# Shaping a minibinder for a Sphingomonas DUF3168 protein

The starting design is a 69-residue minibinder that lays two helices against its target, a DUF3168 domain-containing protein from Sphingomonas.

Target sequence: MTAARWQIIAAAEARLAAIAGIACIEINPSGDPDAYPALGLHDRGHRVIEGEAGATRYVLTLMVDGFVQGEGVDGATLSALYADVVTALVTETPFEELPGAVENVDEVDTDVEIAELASERRLGFATSFEIQFSTPRGDPSRFA

Starting design: SPNLPEVAFLLWRWAERNGLPKSVKYDMARAVADASDDLTVSVDDDGTYQVRITVEGVTYDVTLRPEDR

The two are predicted to dock like this:
Amino acid sequence: MTAARWQIIAAAEARLAAIAGIACIEINPSGDPDAYPALGLHDRGHRVIEGEAGATRYVLTLMVDGFVQGEGVDGATLSALYADVVTALVTETPFEELPGAVENVDEVDTDVEIAELASERRLGFATSFEIQFSTPRGDPSRFA
Amino acid sequence: SPNLPEVAFLLWRWAERNGLPKSVKYDMARAVADASDDLTVSVDDDGTYQVRITVEGVTYDVTLRPEDR
């Protein structure tokens, strides 16, 4: 049985994969991307917050990093990729493809970096999202 | 009427389980997101989706059940 938190992660991956022009996306990548533009979707864990009786309420933290590299890339190129990520994940109805209700999605913060890879410049961002959802107490495989 | 966000998610999971090339998986995801003319979706009486989708010149006929997440 698939955990509710993993269903959220998989749904986020599917949304990001639909962004036009993405050459590579991975969950919890361990190395440099194989191709650019690239996205990484990182599980940063969750915390339990106060919920109603009979349910456990969670805040899942996902971090998305995005990278562009090559001739002509600049801050505007990177910002456009960032905007596509936020647009894909922060929708008016949170994760409506899932059978429960994701209660909320918040963009939290963004870091920007410039890295030299061999002789070419790579630009990247890392944006964190907080995703609130609930499960029945003791049943993390279903949404409440 | 089909829930296209759910179809997109189920199709992505199906493509992953069937080991489709990355380019095909990405094109499928984009086709559903864009409501492409190459996509046909219907819903059976029991809530099962019947999906026909053409990407990269290949047509796939896929049965998607919500319980298959």
């Amino acid at each position: 049985m698939t955990a509710a938190r993993w269903q959220i992660i998989a749904a986020a991956e599917a949304r990001l994969a639909a962004i036009a022009g993405i050459a590579c996306i991975e969950i919890n990548p361990s190395g440099d991307p194989d191709a650019y533009p690239a996205l990484g979707l990182h599980d940063r864990g969750h915390r339990v917050i106060e919920g109603e009786a009979g349910a456990t309420r969670y805040v899942l933290t996902l971090m998305v990093d995005g990278f562009v590299q090559g001739e002509g890339v600049d801050g505007a190129t990177l910002s456009a990729l960032y905007a596509d990520v936020v647009t894909a994940l922060v929708t008016e109805t949170p994760f409506e493809e899932l059978p429960g209700a994701v209660e909320n999605v918040d963009e939290v913060d963004t870091d920007v970096e410039i890295a030299e890879l061999a002789s070419e410049r790579r630009l990247g961002f890392a944006t964190s999202f907080e995703i609130q959802f609930s499960t029945p107490r003791g049943d993390p495989s279903r949404f409440a | 009427s089909p829930n296209l966000p759910e179809v997109a998610f189920l199709l992505w999971r199906w493509a992953e389980r069937n080991g489709l090339p990355k380019s095909v998986k990405y094109d499928m995801a984009r086709a559903v997101a864009d409501a492409s003319d190459d996509l046909t979706v219907s819903v059976d009486d029991d809530g099962t989706y019947q999906v026909r989708i053409t990407v990269e010149g290949v047509t796939y006929d896929v049965t998607l059940r919500p319980e298959d997440r």

All structures and outcomes here are computed predictions, not measurements, and real binding may differ.

On the binder's first helix, P5 rests against target E96 and E97, while F9 sits among target A10, A11, E97 and L98. W12 covers target E13, A14 and A17, hydrogen-bonding to the glutamate. R13 touches target A10, and E16 lies near the like-charged target E13.

On the second helix, Y26, A29 and R30 meet the target between A17 and I25, with Y26 and R30 hydrogen-bonding to its backbone. The terminal R69 leans on target P99.

Each design mutates the current lead, the best so far, and its mutations carry forward only if it takes over that role. Residues are the binder's unless marked as the target's.

## The second helix and the tail

Problem: What does K22->E + R30->I + R69->S do to the starting design?

Solution: Predicted affinity decreases sharply, and the binder has no reliable placement. Isoleucine cannot reproduce the R30 side chain's hydrogen bond to the backbone of target I22, and serine offers target P99 less surface. K22 has no lasting contact to lose. Three positive charges go at once, so the cause is unresolved.

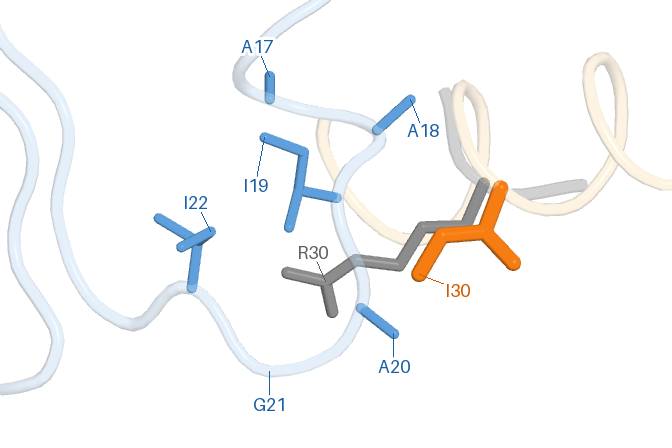
R30->I on the earlier design's pose, with the old side chain gray, the new one orange and target A17 through I22 blue. The close-ups each come from a single predicted structure, whose polar contacts are dashed; the discussion ignores those that don't recur across predictions.

## Along the first helix and beyond

Problem: How does P5->V + E6->A + R13->H, all in the first helix, fare?

Solution: It is expected to be a much weaker binder, with no clear docking position. In the current lead, P5 lies against target E96 and E97, E6 grazes target E97, and R13 meets target A10. Disturbing any of these could contribute.

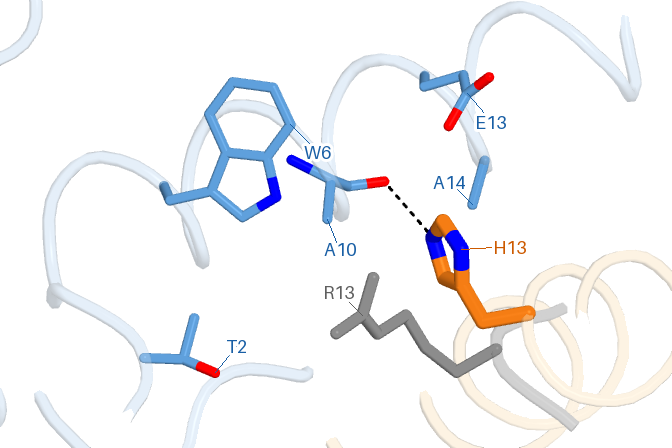
R13->H beside target W6, A10, E13 and A14.

Problem: What happens with P5->N alone?

Solution: The design is predicted to bind more weakly. Asparagine still touches target E96 and E97 and adds a hydrogen bond to the former, while E6 settles against the latter. These contacts do not explain the loss; perhaps proline's rigid ring helps organize the start of the helix.

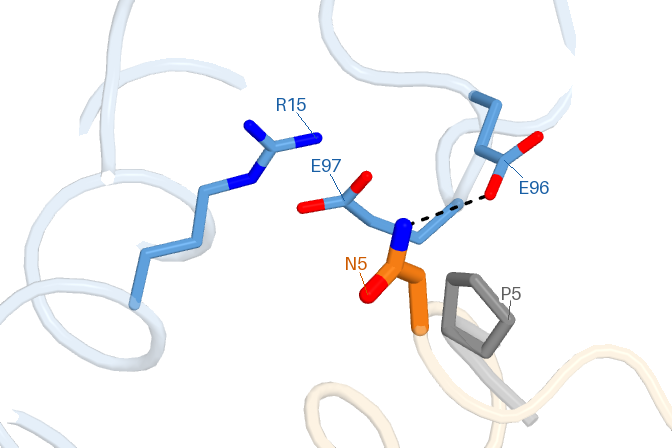
P5->N with target R15, E96 and E97.

Problem: What follows from F9->A + R30->Y + R69->V, spanning both helices and the tail?

Solution: The modelled interface deteriorates severely, leaving the binder's position uncertain. Alanine is probably too small to cover target A10, A11, E97 and L98 as F9 does. However, the arginines facing target I22 and P99 also disappear, so the blame cannot be divided.

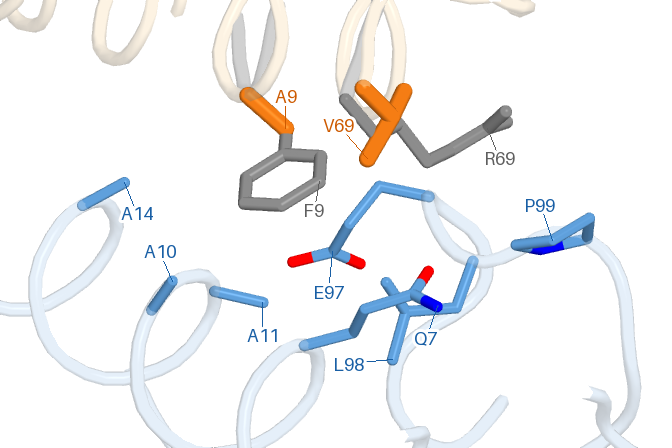
F9->A + R69->V on the earlier design's pose, near target A10, A11, E97, L98 and P99.

Problem: How does W12->L, midway along the first helix, affect the design?

Solution: Predicted affinity decreases greatly, and no convincing complex forms. Tryptophan spreads a flat ring over target A14 and A17 and donates a hydrogen bond to target E13. Leucine has neither ring nor donor, suggesting that hydrophobicity alone is insufficient here.

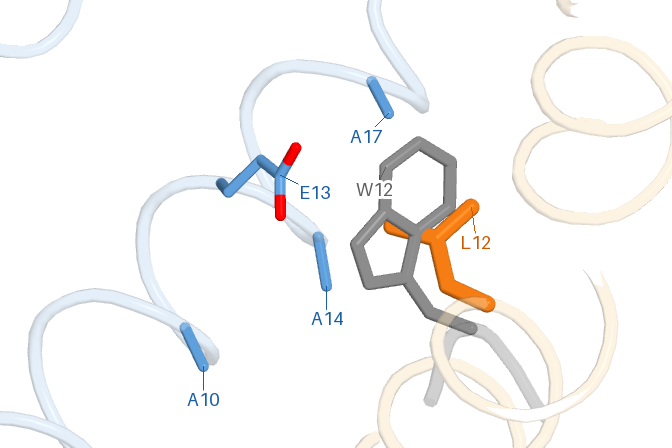
W12->L facing target A10, E13, A14 and A17.

Problem: And what about F9->L, one turn earlier?

Solution: Predicted affinity is essentially unchanged, so the starting design remains the current lead. Leucine keeps target A10, A11 and E97 but loses target L98. Meanwhile E6 gains contact with target E97, and Y26 with target A23. This patch apparently accepts a nonpolar side chain without a ring.

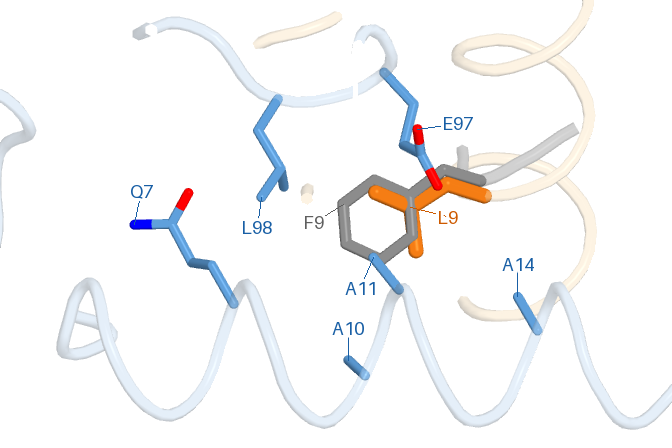
F9->L among target A10, A11, E97 and L98.

## Across the two-helix face

Problem: What is the effect of R30->I + R69->V, in the second helix and tail?

Solution: The design is predicted to bind far more weakly and finds no dependable pose. R30 normally touches target A18 and A20 and bonds to the backbone of target I22, which a short hydrocarbon is ill suited to do. The mutation opposite target P99 may also matter.

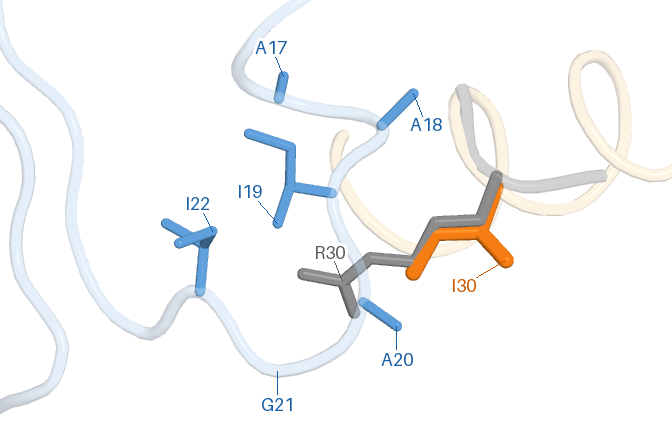
R30->I beside target A17 through I22.

Problem: Where does P5->A + F9->K + R30->Q take the design?

Solution: The modelled interface deteriorates markedly, with no trustworthy arrangement of the pair. Alanine removes the ring beside target E96 and E97, lysine brings charge to nonpolar target A10 and A11, and glutamine has less reach toward target I22 than arginine. Each is a plausible cost.

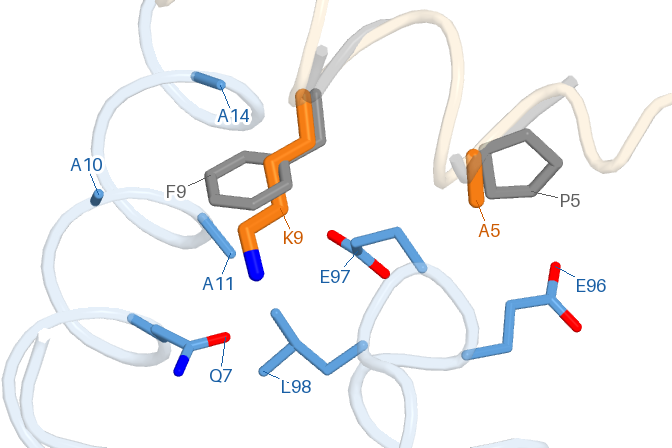
F9->K + P5->A on the earlier design's pose, with target A10, A11, E96, E97 and L98.

Problem: What does Y26->H in the second helix do?

Solution: A much weaker binder is expected, and its placement is unresolved. Tyrosine lies against target A17, C24 and I25 and hydrogen-bonds to the backbone of the last. Histidine, smaller and more polar, probably cannot supply both that coverage and that reach.

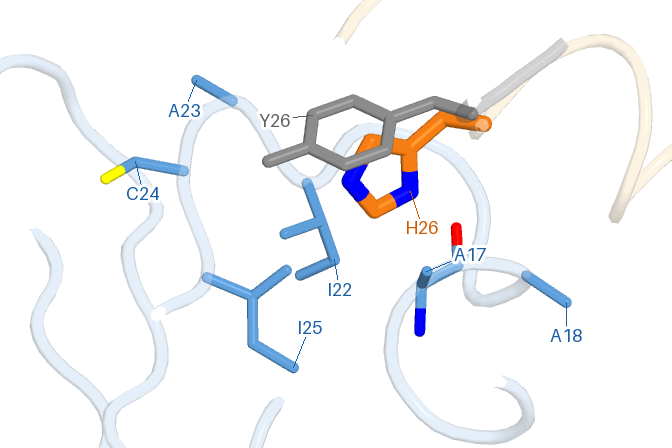
Y26->H on the earlier design's pose, near target A17, C24 and I25.

## Facing the target helix

Problem: How does W12->Y + D34->R, one mutation in each helix, turn out?

Solution: Predicted affinity increases greatly, and this design becomes the current lead. Tyrosine preserves the hydrogen bond to target E13 and the packing on target A14 and A17, consistent with a need for a ring bearing a donor. R34 skims target A18 and A20, where aspartate makes no regular contact, and E6 now meets target E97. Such modest changes do not fully explain the gain, and neither mutation can claim it alone.

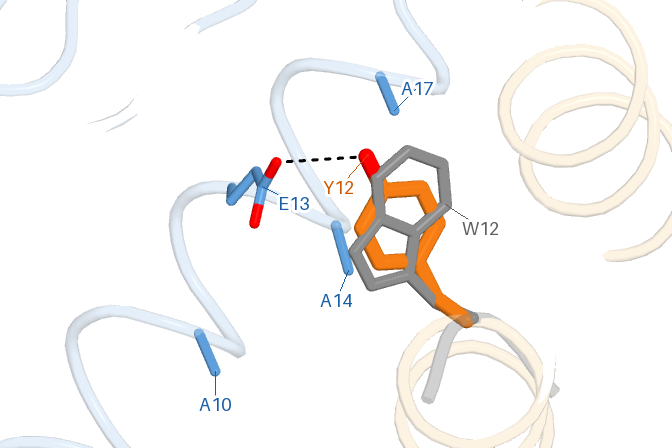
W12->Y against target A10, E13, A14 and A17.

Problem: What comes of A8->M in the first helix?

Solution: The modelled interface improves, and M8 joins the current lead. Alanine has no consistent partner, whereas methionine reaches target R15. Its long, flexible side chain probably adds packing against the arginine's hydrocarbon stem.

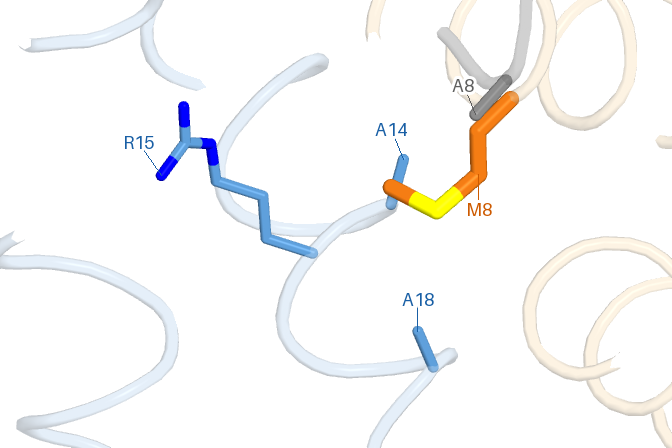
A8->M next to target A14, R15 and A18.

Problem: How does the second helix respond to A29->L + R30->K + A33->L?

Solution: The design is predicted to bind much more weakly, with no settled binding mode. A29 fits against target A17 and A18, and A33 brushes the latter, so leucines may crowd the helices apart. In the current lead, R30 bonds to the backbone of target A17, I19 and I22, a network that lysine's single amino group may not sustain.

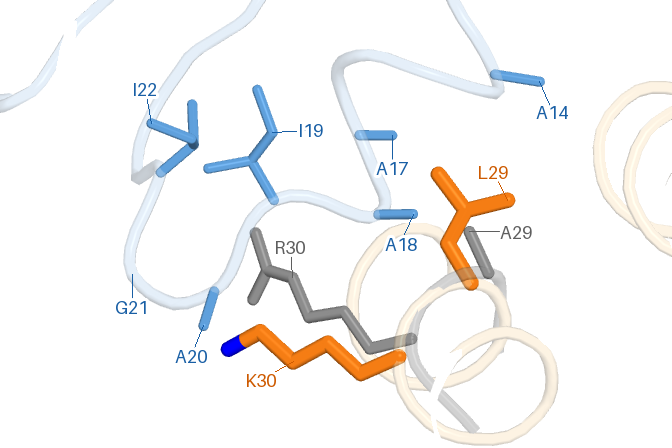
R30->K + A29->L on the earlier design's pose, with target A14 and A17 through I22.

## The first helix and outlying positions

Problem: What happens with M8->R + K22->P + V58->E, in the two helices and third strand?

Solution: Predicted affinity decreases steeply. Position 8 leaves target R15 to touch target P94 and hydrogen-bond to target N104 and the backbone of target E92, suggesting a shifted binder. Position 22 loses its faint contacts, and position 58 stays off the interface. Repulsion from target R15 or a disturbed binder fold could be responsible.

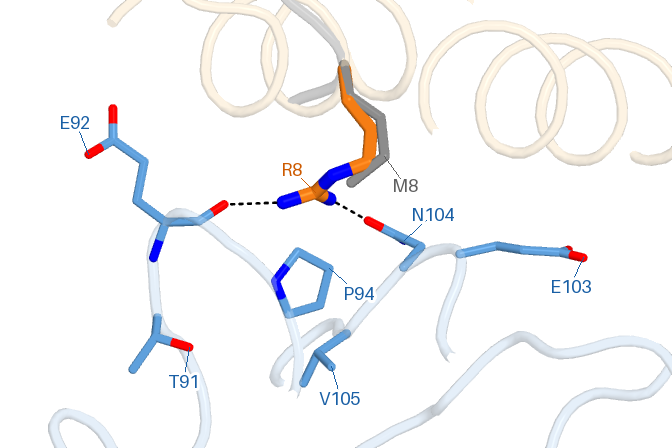
M8->R with the old binder laid onto the new pose, near target E92, P94 and N104.

Problem: What does P5->D + R13->Q + T48->S, in the first helix and second strand, bring?

Solution: The modelled interface deteriorates substantially. Aspartate replaces proline's packing with a negative charge beside target E96 and E97, a likely penalty. Q13 only grazes target A10, and position 48 has no regular partner either way. E16 no longer sits near target E13, but any relief is evidently outweighed.

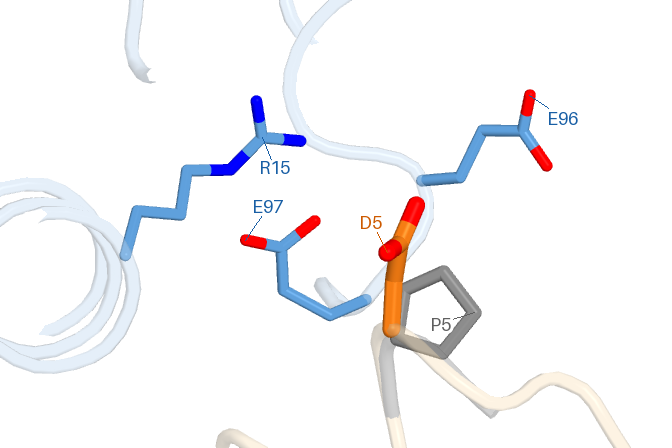
P5->D beside target R15, E96 and E97.

Problem: How does F9->L + R13->L + N18->E, along the first helix, compare?

Solution: It is predicted to bind more tightly and becomes the current lead. L9 retains target A10, A11 and E97 without target L98, L13 just brushes target A10, and position 18 remains off the interface. The like-charge approach between E16 and target E13 disappears, which may help. Since F9->L alone is neutral in the starting design, the gain probably involves the other mutations or the combination.

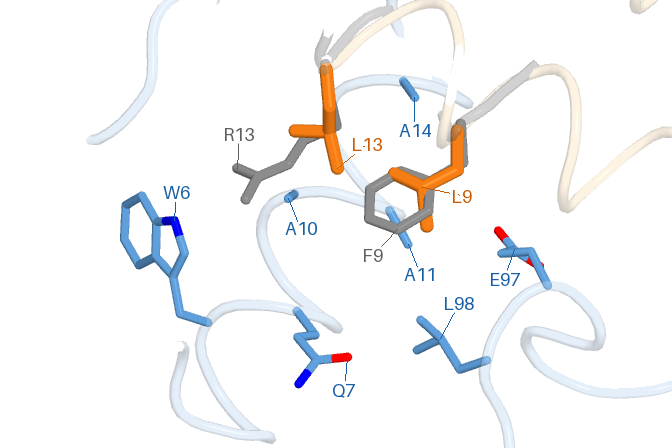
F9->L + R13->L with target A10, A11, E97 and L98.

## The target's alanine patch and adjoining loop

Problem: What results from L9->F + Y12->R + R30->L, across both helices?

Solution: This is expected to be a far weaker binder, lacking a credible pose. Phenylalanine is tolerated at position 9 in earlier leads, so suspicion falls more on losing the Y12 ring over target A14 and A17 and the R30 bonds to the target backbone.

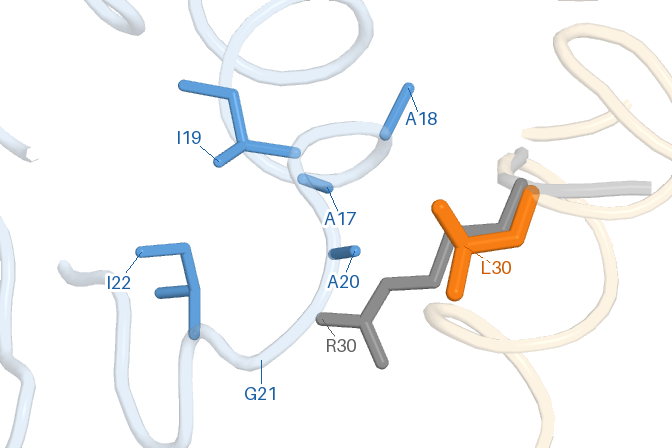
R30->L on the earlier design's pose, beside target A17 through I22.

Problem: What about L9->F + L13->M, on neighboring turns of the first helix?

Solution: Predicted affinity decreases sharply. F9 regains target L98 and M13 rests on target A10. Yet the hydrogen bonds from N3 to the target E96 backbone and from Y12 to target E13 vanish, as does the A29 contact with target A17. Together, the new side chains may nudge the binder out of alignment.

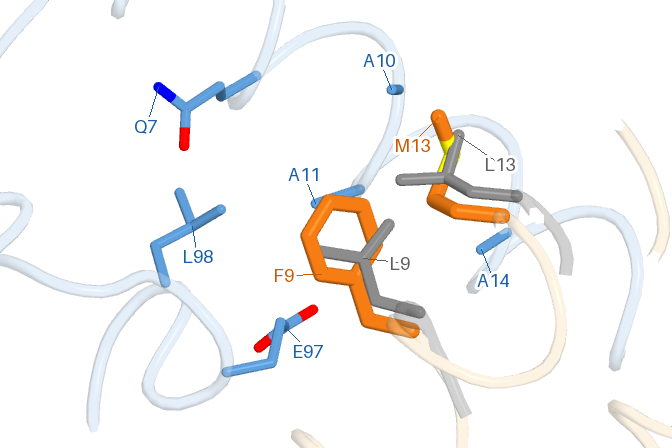
L9->F + L13->M among target A10, A11, E97 and L98.

Problem: What does R30->L do by itself in the second helix?

Solution: The modelled interface deteriorates greatly. Leucine still touches target A18 but loses the hydrogen bonds to the backbone of target A17, I19 and I22. Arginine's branched tip can donate to several carbonyls at once, which may explain why every design replacing it suffers.

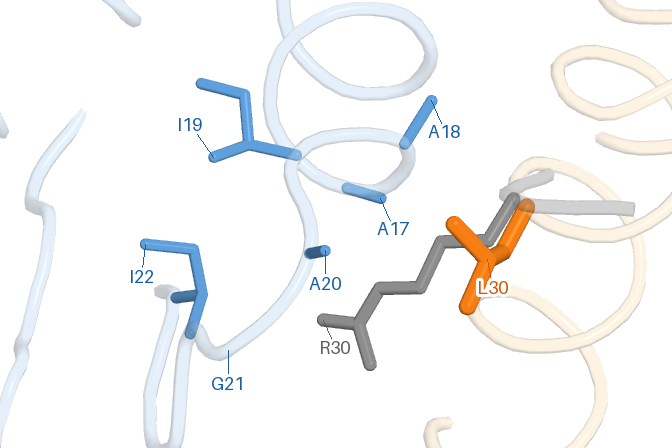
R30->L facing target A17 through I22.

## What this target wants

The best design overall carries A8->M + F9->L + W12->Y + R13->L + N18->E + D34->R and is predicted to bind far more tightly than the start.

Its sequence: SPNLPEVMLLLYLWAEREGLPKSVKYDMARAVARASDDLTVSVDDDGTYQVRITVEGVTYDVTLRPEDR

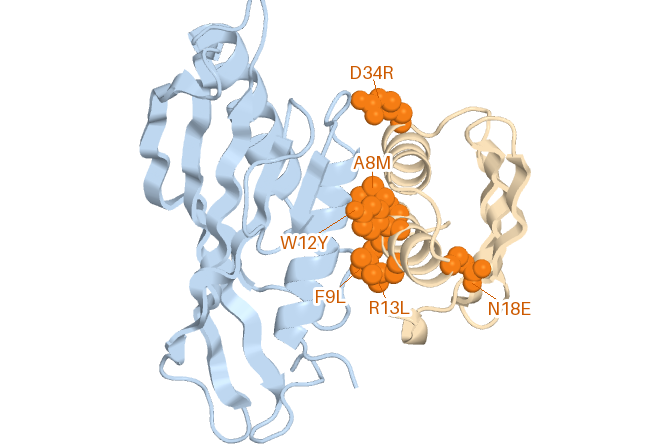
The whole final complex, with the target pale blue, the binder pale orange and side chains that differ from the start as orange spheres.

The predictions favor a binder that covers the target's alanine-rich helix and anchors itself with hydrogen bonds. Three positions appear to carry the interface: an aromatic donor at 12 for target E13, tyrosine at 26 for the target I25 backbone, and arginine at 30 for the backbone of target A17, I19 and I22.

Around these, they favor proline at 5, methionine at 8 against target R15, a sizeable nonpolar residue such as leucine at 9, and probably a small one at 29. Y12, L13, E18 and R34 are supported only in combinations.

They disfavor shortening the anchors or removing their donors, and pairing F9 with M13. More tentatively, they argue against negative charge at 5, positive charge at 8 or 9, and bulk at 29 and 33. Added contact seems most useful when the existing anchors stay in place.